The target was a bacterial MaoC-like domain-containing protein.

Target sequence: MDRYWDDLRVGECWTSAPFTVSAEEIVAFGRAYDPQPMHTDPAAAARGRFGGLIASGWHVAALAMRAFVGAKPFGDTPLLGIGVDELRWLKPVRPGDELTVRREVIELKRSESKPDRGMVRTRGTVTDGSGETVMTVEVLTQMPLRPTGP

Starting antibody Fv, with VH and VL each numbered sequentially: VH: EVQLVQSGAEVKKPGASVKVSCKASGYKLYYMTIRWVRQAPGQGLEWIGGIIIPQDTTKYRQKFQGRVTMTADTSTSTVYMELSSLRSEDTAVYYCARYYMNLYDGLVIDALYVWGQGTLVTVSS VL: DVQVTQSPSSLSASVGDRVTITCRSSQSVKTPGGRILFSWYLHKPGKAPQLLIYEVSNRLSGVPDRFSGSGSGTDFTLTISSLQPEDFATYYCMQRYKMSITFGQGTKVEIK

Structure prediction before any mutation:
Amino acid sequence: MDRYWDDLRVGECWTSAPFTVSAEEIVAFGRAYDPQPMHTDPAAAARGRFGGLIASGWHVAALAMRAFVGAKPFGDTPLLGIGVDELRWLKPVRPGDELTVRREVIELKRSESKPDRGMVRTRGTVTDGSGETVMTVEVLTQMPLRPTGP
Amino acid sequence: EVQLVQSGAEVKKPGASVKVSCKASGYKLYYMTIRWVRQAPGQGLEWIGGIIIPQDTTKYRQKFQGRVTMTADTSTSTVYMELSSLRSEDTAVYYCARYYMNLYDGLVIDALYVWGQGTLVTVSS
Amino acid sequence: DVQVTQSPSSLSASVGDRVTITCRSSQSVKTPGGRILFSWYLHKPGKAPQLLIYEVSNRLSGVPDRFSGSGSGTDFTLTISSLQPEDFATYYCMQRYKMSITFGQGTKVEIK
């Protein structure tokens, strides 16, 4: 489905289907990208301050992106990621936690110098099955306007 | 320190509505989930529902579906619970509550740790 | 929906007595990750409820060590090993499943 910048509205939101992350996935990501014992070694993590294995915060961010990209709530039109603001990890994510991703359009700005594109700022949140927020972020994305014909 | 401060007692007639406020403080963060619990005289604790701020996602106990509305003002970290079509059995002390999570001190408690002081709502003819 | 049955509904005891309160859940309380989100509260008239025990057996800092929680599956127990005058209150268990919360009916502990 083709959606363009001018099809979006401030306040528009999308919510993912719930998903989980396994201990195996947490360890694999940790070993590759964030090799701290609390993300890679269940026995060490159990003795640590969190009482068990937890996902890397970067892994939670990646899972949120995967859910968004997979669902394509802004359509098939290419989205160029410009940056993120206010990324916070508020609660540990444990093996088997049920996660839900939400993105809300909070700002739309048309490019002043390029008539074929605009900027979209979204507020992203990840919540767990208890309804507690585990991660927040604002994502800045460039998106084309709908082509105008003759 | 995290605190929840509720609005004052209310007296209402049957059929009216009441709107109770709950203001959170103690952090600069505005991302919180507020849960509401009540206790009628001579009764136990009863969960009403909850709201996730700032997204305003709500979950209500089935019993209250259609009569309760929870809203939030993210600029003031305040949640509101409105109960409509009041009946005498809605006379109760209403509490807001939340979990405690502070990653800086490593304390994460997945239980209702922070409670407001309670708001008495009296429904009488 | 999950139901929680708490017993007894009331009891009378003397200072120094061992008190046991039980809750039974209508279904398993485990999350997919194996955590059991079951807690116990103390409630006195005119005051907000107070968390005592979270996640079955974790005593909150500042809660006296005479309070302990245990359980597995669908059966959970709060024990007060030596009742004190300030323990005169109503006690509630609480089970959480996703966003939904269920309290037991409460147990009023009265001093003889």
């Amino acid at each position: 489905m083709d959606r363009y910048w001018d099809d979006l509205r401030v306040g528009e939101c999308w919510t993912s289907a719930p998903f989980t992350v396994s201990a195996e996935e947490i360890v694999a990501f940790g070993r590759a990208y964030d090799p701290q014992p609390m993300h890679t070694d269940p026995a060490a993590a159990a003795r640590g301050r969190f009482g068990g294995l937890i996902a890397s915060g970067w892994h939670v961010a990646a899972l949120a992106m995967r859910a968004f990209v997979g669902a394509k709530p802004f359509g098939d039109t290419p989205l160029l990621g410009i940056g993120v603001d206010e990324l916070r990890w508020l609660k540990p994510v444990r093996p088997g936690d049920e996660l839900t991703v939400r993105r809300e359009v909070i700002e739309l700005k048309r490019s002043e110098s390029k008539p074929d594109r605009g900027m979209v700022r979204t507020r992203g949140t990840v919540t767990d099955g208890s309804g507690e927020t585990v991660m927040t972020v604002e994502v800045l994305t460039q998106m084309p306007l709908r082509p105008t014909g003759p | 320190e995290v605190q929840l401060v509720q609005s004052g007692a209310e007296v209402k007639k049957p059929g009216a509505s009441v709107k109770v406020s709950c203001k959170a403080s103690g952090y600069k963060l505005y991302y919180m989930t507020i849960r509401w619990v009540r206790q009628a005289p001579g009764q136990g604790l009863e969960w009403i529902g909850g709201i996730i701020i700032p997204q305003d996602t709500t979950k209500y106990r089935q019993k209250f579906q259609g009569r309760v509305t929870m809203t939030a003002d993210t600029s003031t970290s305040t949640v509101y619970m409105e109960l409509s079509s009041l009946r005498s059995e809605d006379t109760a002390v209403y509490y807001c509550a939340r979990y405690y999570m502070n990653l800086y001190d490593g304390l994460v408690i997945d239980a209702l740790y922070v409670w407001g002081q309670g708001t008495l709502v009296t429904v009488s003819s | 929906d999950v139901q929680v049955t708490q017993s007894p509904s009331s009891l009378s005891a003397s200072v120094g007595d061992r008190v046991t309160i039980t809750c039974r859940s209508s279904q398993s309380v485990k999350t997919p990750g194996g955590r059991i989100l079951f807690s116990w509260y103390l409630h006195k008239p005119g005051k907000a409820p107070q968390l005592l025990i979270y996640e079955v057996s974790n005593r909150l800092s500042g809660v006296p060590d005479r309070f302990s929680g245990s359980g597995s599956g669908t059966d959970f127990t709060l024990t007060i090993s030596s009742l004190q005058p300030e323990d005169f209150a109503t006690y509630y268990c609480m089970q959480r499943y996703k966003m939904s919360i269920t309290f037991g009916q409460g147990t009023k502990v009265e001093i003889k």

All structures and effects on binding described here were computed, and none was tested by experiment.

The first variant changed L to D at VH position 103 and G to S at VL position 33. The leucine, in CDR-H3, had rested against target F50, L90, K91 and P92, while the glycine had grazed target P95 and G96. The calculation strongly disfavored the pair relative to the starting design, which remained the parent sequence. No reliable complex emerged. Burying a carboxylate against a largely nonpolar patch was probably costly, although the serine may have contributed.

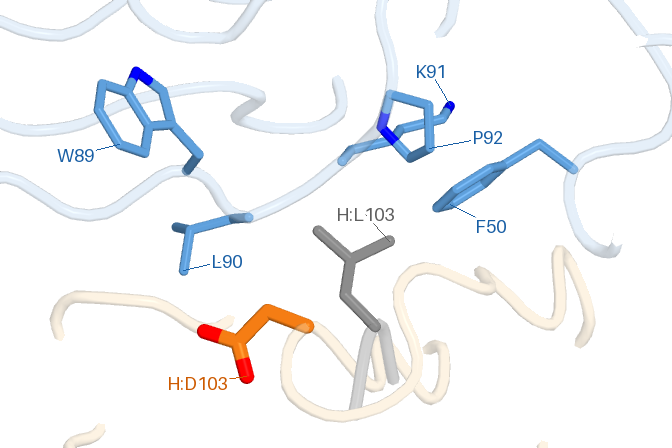
L to D at VH position 103, with the old side chain gray, the new one orange, and target F50, L90, K91 and P92 blue. The close-ups each come from a single predicted structure, whose polar contacts are dashed; only those that persist from model to model count as bonds in the text.

The next variant combined R to N at VH position 35 with L to I at VH position 103. The arginine had formed a salt bridge with target E132 and a hydrogen bond to the S130 backbone; the leucine had covered the patch around target L90. This pair was also heavily disfavored, and its placement was uncertain. Asparagine lacks arginine's reach and charge, and isoleucine branches closer to the backbone than leucine, so either could have spoiled the fit.

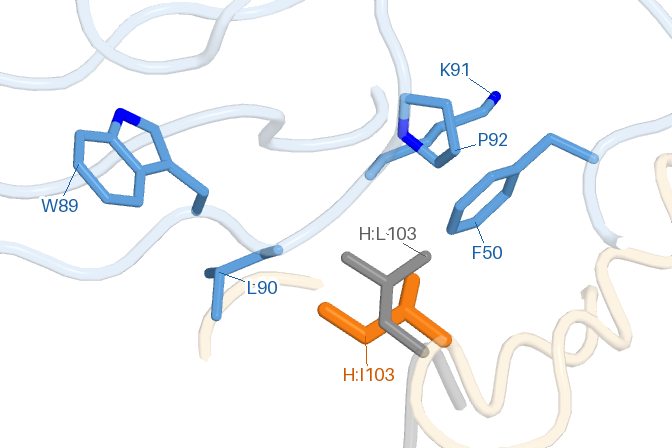
L to I at VH position 103, beside target F50, L90, K91 and P92.

Y to Q at VH position 31 came with P to S at VH position 54. The tyrosine had lain across target L90, R123, T125 and T136, whereas the proline had only brushed R123. The calculation favored this variant, which became the parent sequence. VH Q31 kept the L90 contact and hydrogen-bonded to target T136, while VH S54 bonded to target T133 and, through its backbone, T125. VH K28 also gained a salt bridge with target E86. Modestly sized polar groups plausibly suited these threonines, though neither substitution was tested alone.

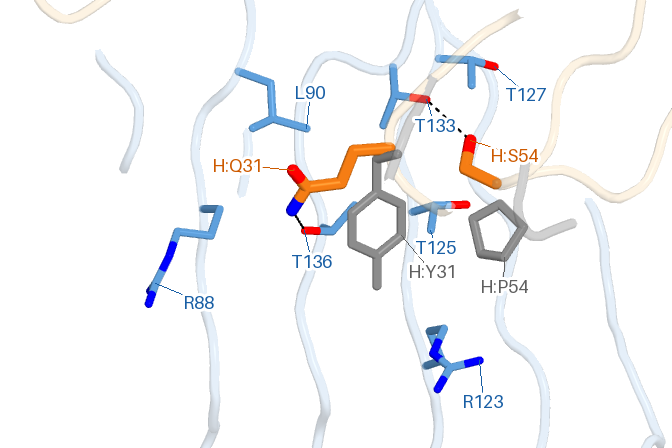
Y to Q at VH position 31 and P to S at VH position 54, with target L90, T125, T133 and T136.

Then Y to F at VH position 30 was paired with Q to M at VH position 55. The tyrosine had touched target R123, T125 and T136. The glutamine had leaned on target R102 and hydrogen-bonded to T125, T127 and the T100 backbone. The pair was favored, and both substitutions were carried forward. VH F30 still met R123 and T136, and VH M55 spread over T100, R102, T125 and T127. Threonine methyl groups and the arginine stem offer nonpolar surface, so packing may have outweighed the lost hydrogen bonds.

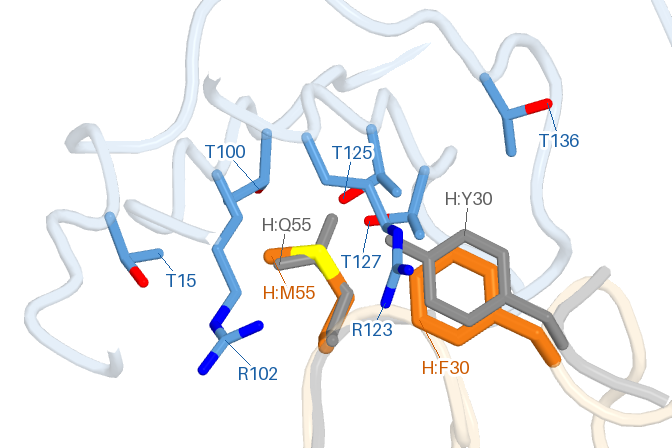
Q to M at VH position 55 and Y to F at VH position 30, with target T100, R102, R123, T125, T127 and T136.

I to R at VH position 52 replaced a side chain that sat against target G131. The calculation disfavored it by a wide margin and gave no trustworthy binding geometry. A close approach to glycine probably left little room for a long, charged residue.

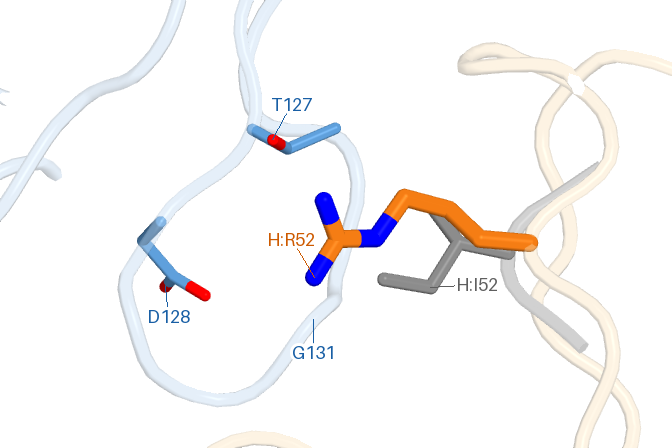
I to R at VH position 52, near target T127, D128 and G131.

Y to V at VH position 99 removed a ring that had contacted target E132. This substitution was favored and entered the parent sequence. Valine still touched E132, and hydrogen bonds appeared between the VH D105 backbone and target R49 and between VL R96 and the target S130 backbone. Some contacts disappeared, including that of VH L103 with target F50. The smaller residue may have let neighboring loops settle differently.

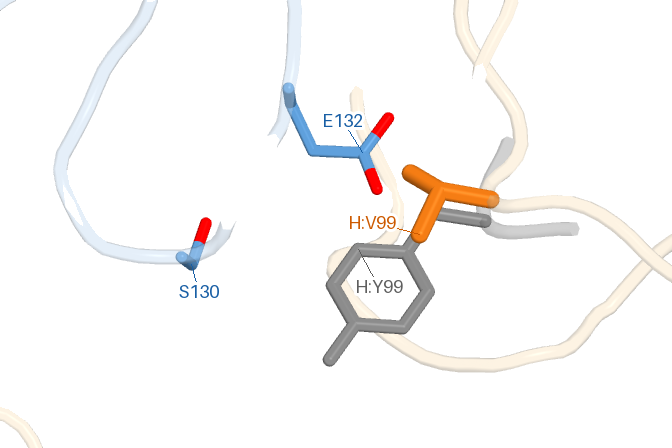
Y to V at VH position 99, with target S130 and E132.

Another variant made F to Y at VH position 30 and M to R at VH position 101. The phenylalanine had contacted target R123 and T136, and the methionine target K91. The calculation disfavored the combination. The tyrosine kept the same partners, while the arginine lay against target L90. Added positive charge near K91 was a possible cause, but the restored hydroxyl could not be excluded.

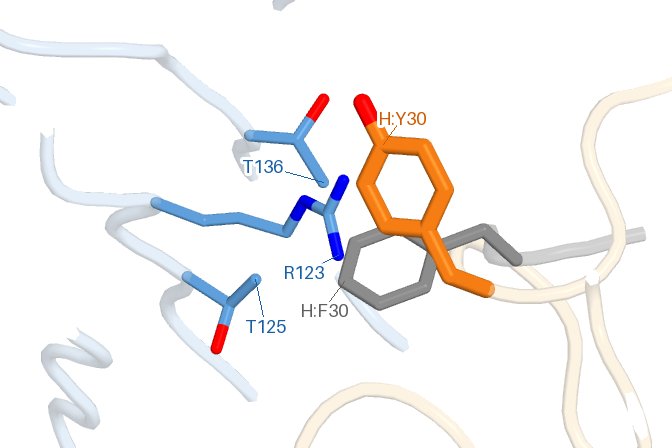
F to Y at VH position 30, with target R123, T125 and T136.

M to F at VH position 55 altered the residue spanning target T100, R102, T125 and T127. It was disfavored. The ring retained those partners and added target V101, so the contacts did not explain the result. Flexible methionine perhaps followed the strand surface more comfortably.

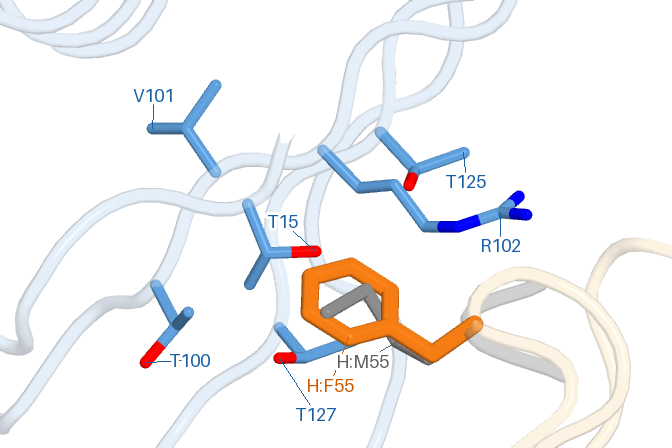
M to F at VH position 55, with target T100, V101, R102, T125 and T127.

R to L at VH position 35 exchanged the partner of target E132 and the S130 backbone. The calculation disfavored this variant too. Leucine made no lasting contact with the target, suggesting that arginine's polar bonds mattered and that their loss had also hurt the earlier asparagine variant.

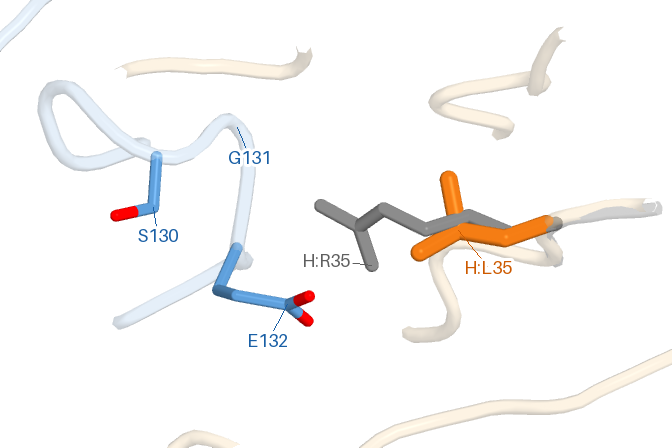
R to L at VH position 35, near target S130, G131 and E132.

F to P at VH position 30 accompanied M to V at VH position 101. The ring had met target R123 and T136, and the methionine target K91. The parent sequence was favored over this pair. Valine preserved the K91 contact, but proline merely skimmed target T133. Lost aromatic packing or a constrained CDR-H1 backbone seemed the likelier explanation.

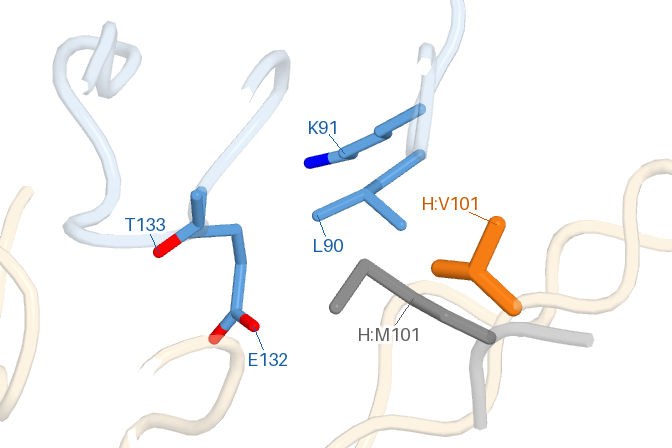
M to V at VH position 101, with target L90, K91, E132 and T133.

G to Q at VL position 33 added a side chain where glycine had shared a backbone hydrogen bond with target G96. The calculation was essentially indifferent, and glycine was kept. Glutamine touched target R94 and bonded to D97 and the P95 backbone, apparently an even trade.

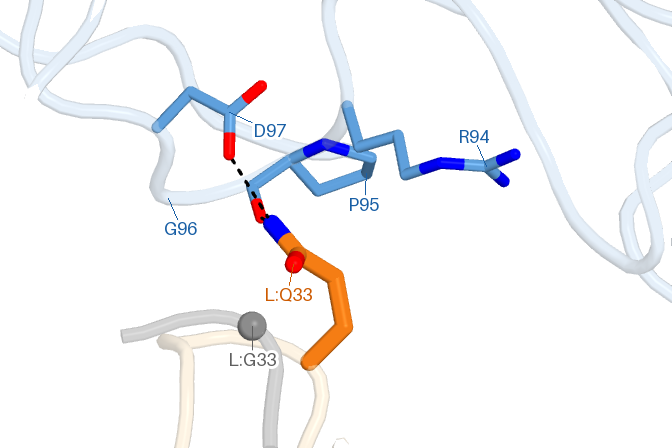
G to Q at VL position 33, with the old binder laid onto the new pose beside target R94, P95, G96 and D97.

D to Y at VH position 105 was tested with K to H at VL position 98. The aspartate's backbone had bonded to target R49, and the lysine had scarcely reached target G129 and S130. Neither favored nor disfavored, the variant was set aside. Tyrosine only grazed R49, and histidine stayed as peripheral as lysine, suggesting that neither side chain contributed much.

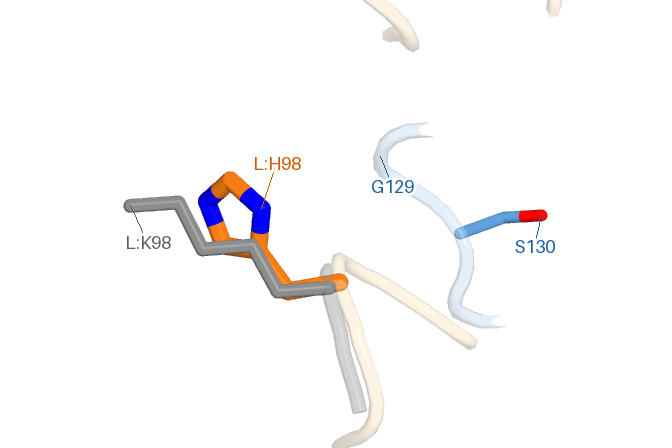
K to H at VL position 98, near target G129 and S130.

T to N at VH position 33 was combined with R to S at VL position 96. The threonine had bonded to the target G131 backbone. The arginine, although near positively charged target K91, had hydrogen-bonded to S130 and formed a salt bridge with E132. The calculation sharply disfavored the pair and yielded no dependable complex. Both residues had held the same target loop, so either loss could have been responsible.

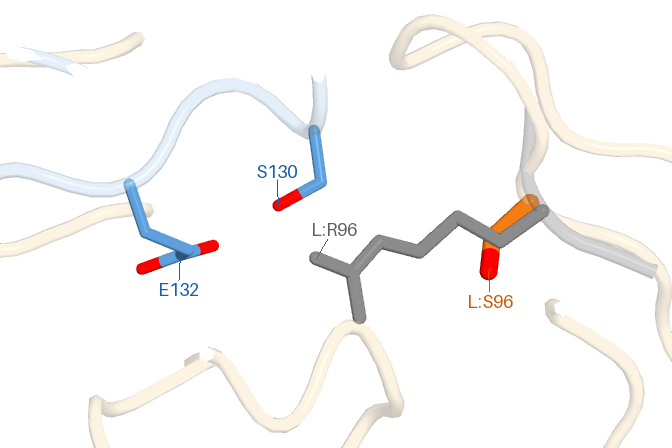
R to S at VL position 96, with the variant laid onto the parent's pose beside target S130 and E132.

P to L at VL position 32 came with R to T at VL position 96. The proline had rested on target E98, and the arginine had engaged target S130 and E132. This variant was strongly disfavored. The binder shifted: leucine reached target P18, F19 and E98, threonine found no stable partner, and VH K28 lost its salt bridge with target E86. Both variants lacking VL R96 had thus fared badly, implicating that arginine without isolating it.

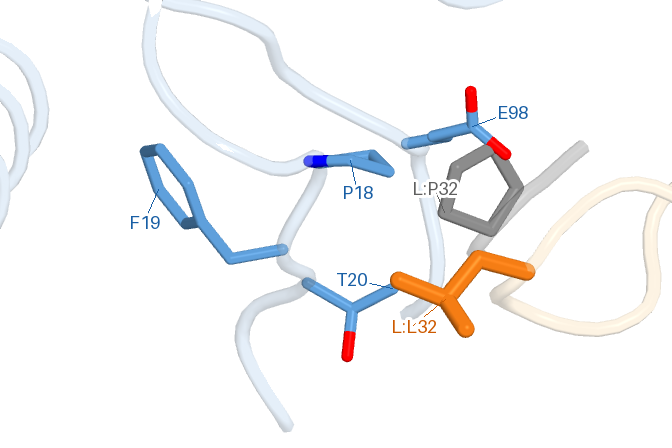
P to L at VL position 32, with the old binder laid onto the new pose beside target P18, F19 and E98.

D to E at VH position 105 lengthened the residue whose backbone had bonded to target R49. The calculation showed no clear preference, so aspartate stayed. Glutamate made no persistent contact, which suggested that the R49 bond was dispensable.

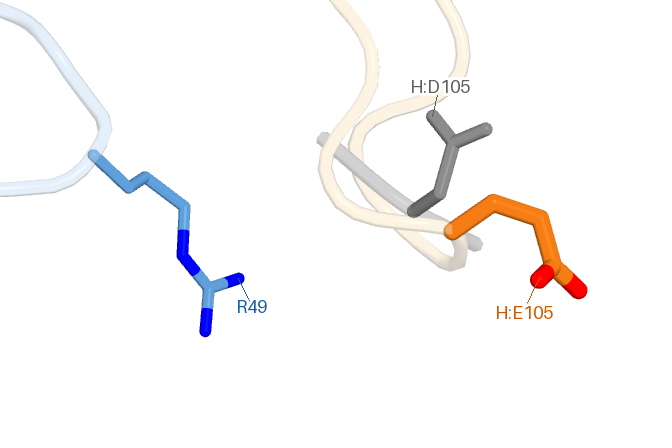
D to E at VH position 105, near target R49.

M to T at VH position 101 shortened the side chain lying against target K91. The outcome was about neutral, and methionine was retained. Threonine hydrogen-bonded to the target L90 backbone, perhaps offsetting the lost packing. Tolerance of this small, branched residue cast further suspicion on proline in the earlier proline and valine pair.

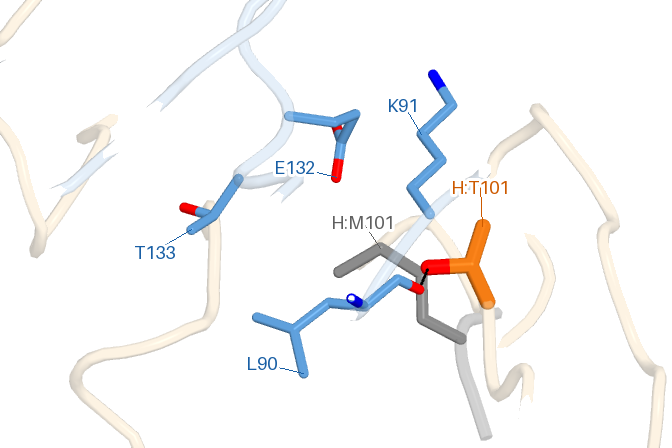
M to T at VH position 101, with target L90, K91, E132 and T133.

The best design overall was the parent sequence carrying VH F30, Q31, S54, M55 and V99. The calculation strongly favored it over the start and modeled its interface with confidence.

Final sequence: VH: EVQLVQSGAEVKKPGASVKVSCKASGYKLFQMTIRWVRQAPGQGLEWIGGIIISMDTTKYRQKFQGRVTMTADTSTSTVYMELSSLRSEDTAVYYCARVYMNLYDGLVIDALYVWGQGTLVTVSS VL: DVQVTQSPSSLSASVGDRVTITCRSSQSVKTPGGRILFSWYLHKPGKAPQLLIYEVSNRLSGVPDRFSGSGSGTDFTLTISSLQPEDFATYYCMQRYKMSITFGQGTKVEIK

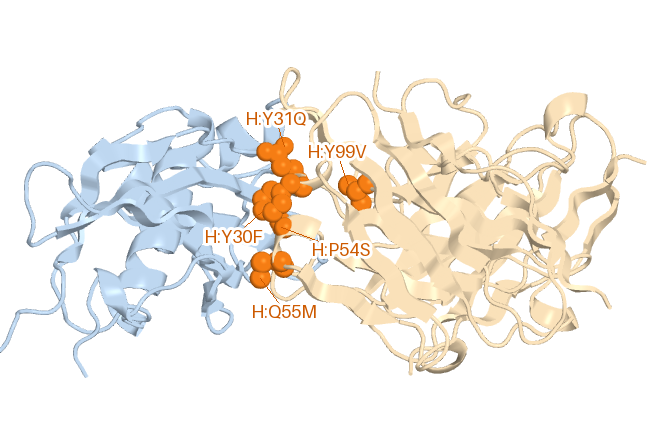
The final complex, with the target pale blue, the binder pale orange and side chains that differ from the start as orange spheres.

Taken together, the predictions favored a binder that held the target loop from S130 to E132 with arginines at VH 35 and VL 96, a hydrogen-bonding threonine at VH 33, and compact nonpolar residues at VH 52 and 99. Along the target strands, they favored phenylalanine at VH 30, polar glutamine and serine at VH 31 and 54, and flexible methionine at VH 55, although these entered in pairs. Around target L90 and K91, the preferred model kept leucine at VH 103 and a salt-bridging aspartate at VH 110. VH 105 and VL 98 appeared tolerant, as did VL 33 toward glutamine and VH 101 toward threonine. The predictions argued against removing either anchoring arginine, placing arginine at VH 52, or using an aromatic ring at VH 55 or 99. Paired substitutions also cautioned, less certainly, against proline at VH 30, arginine at VH 101 and aspartate at VH 103.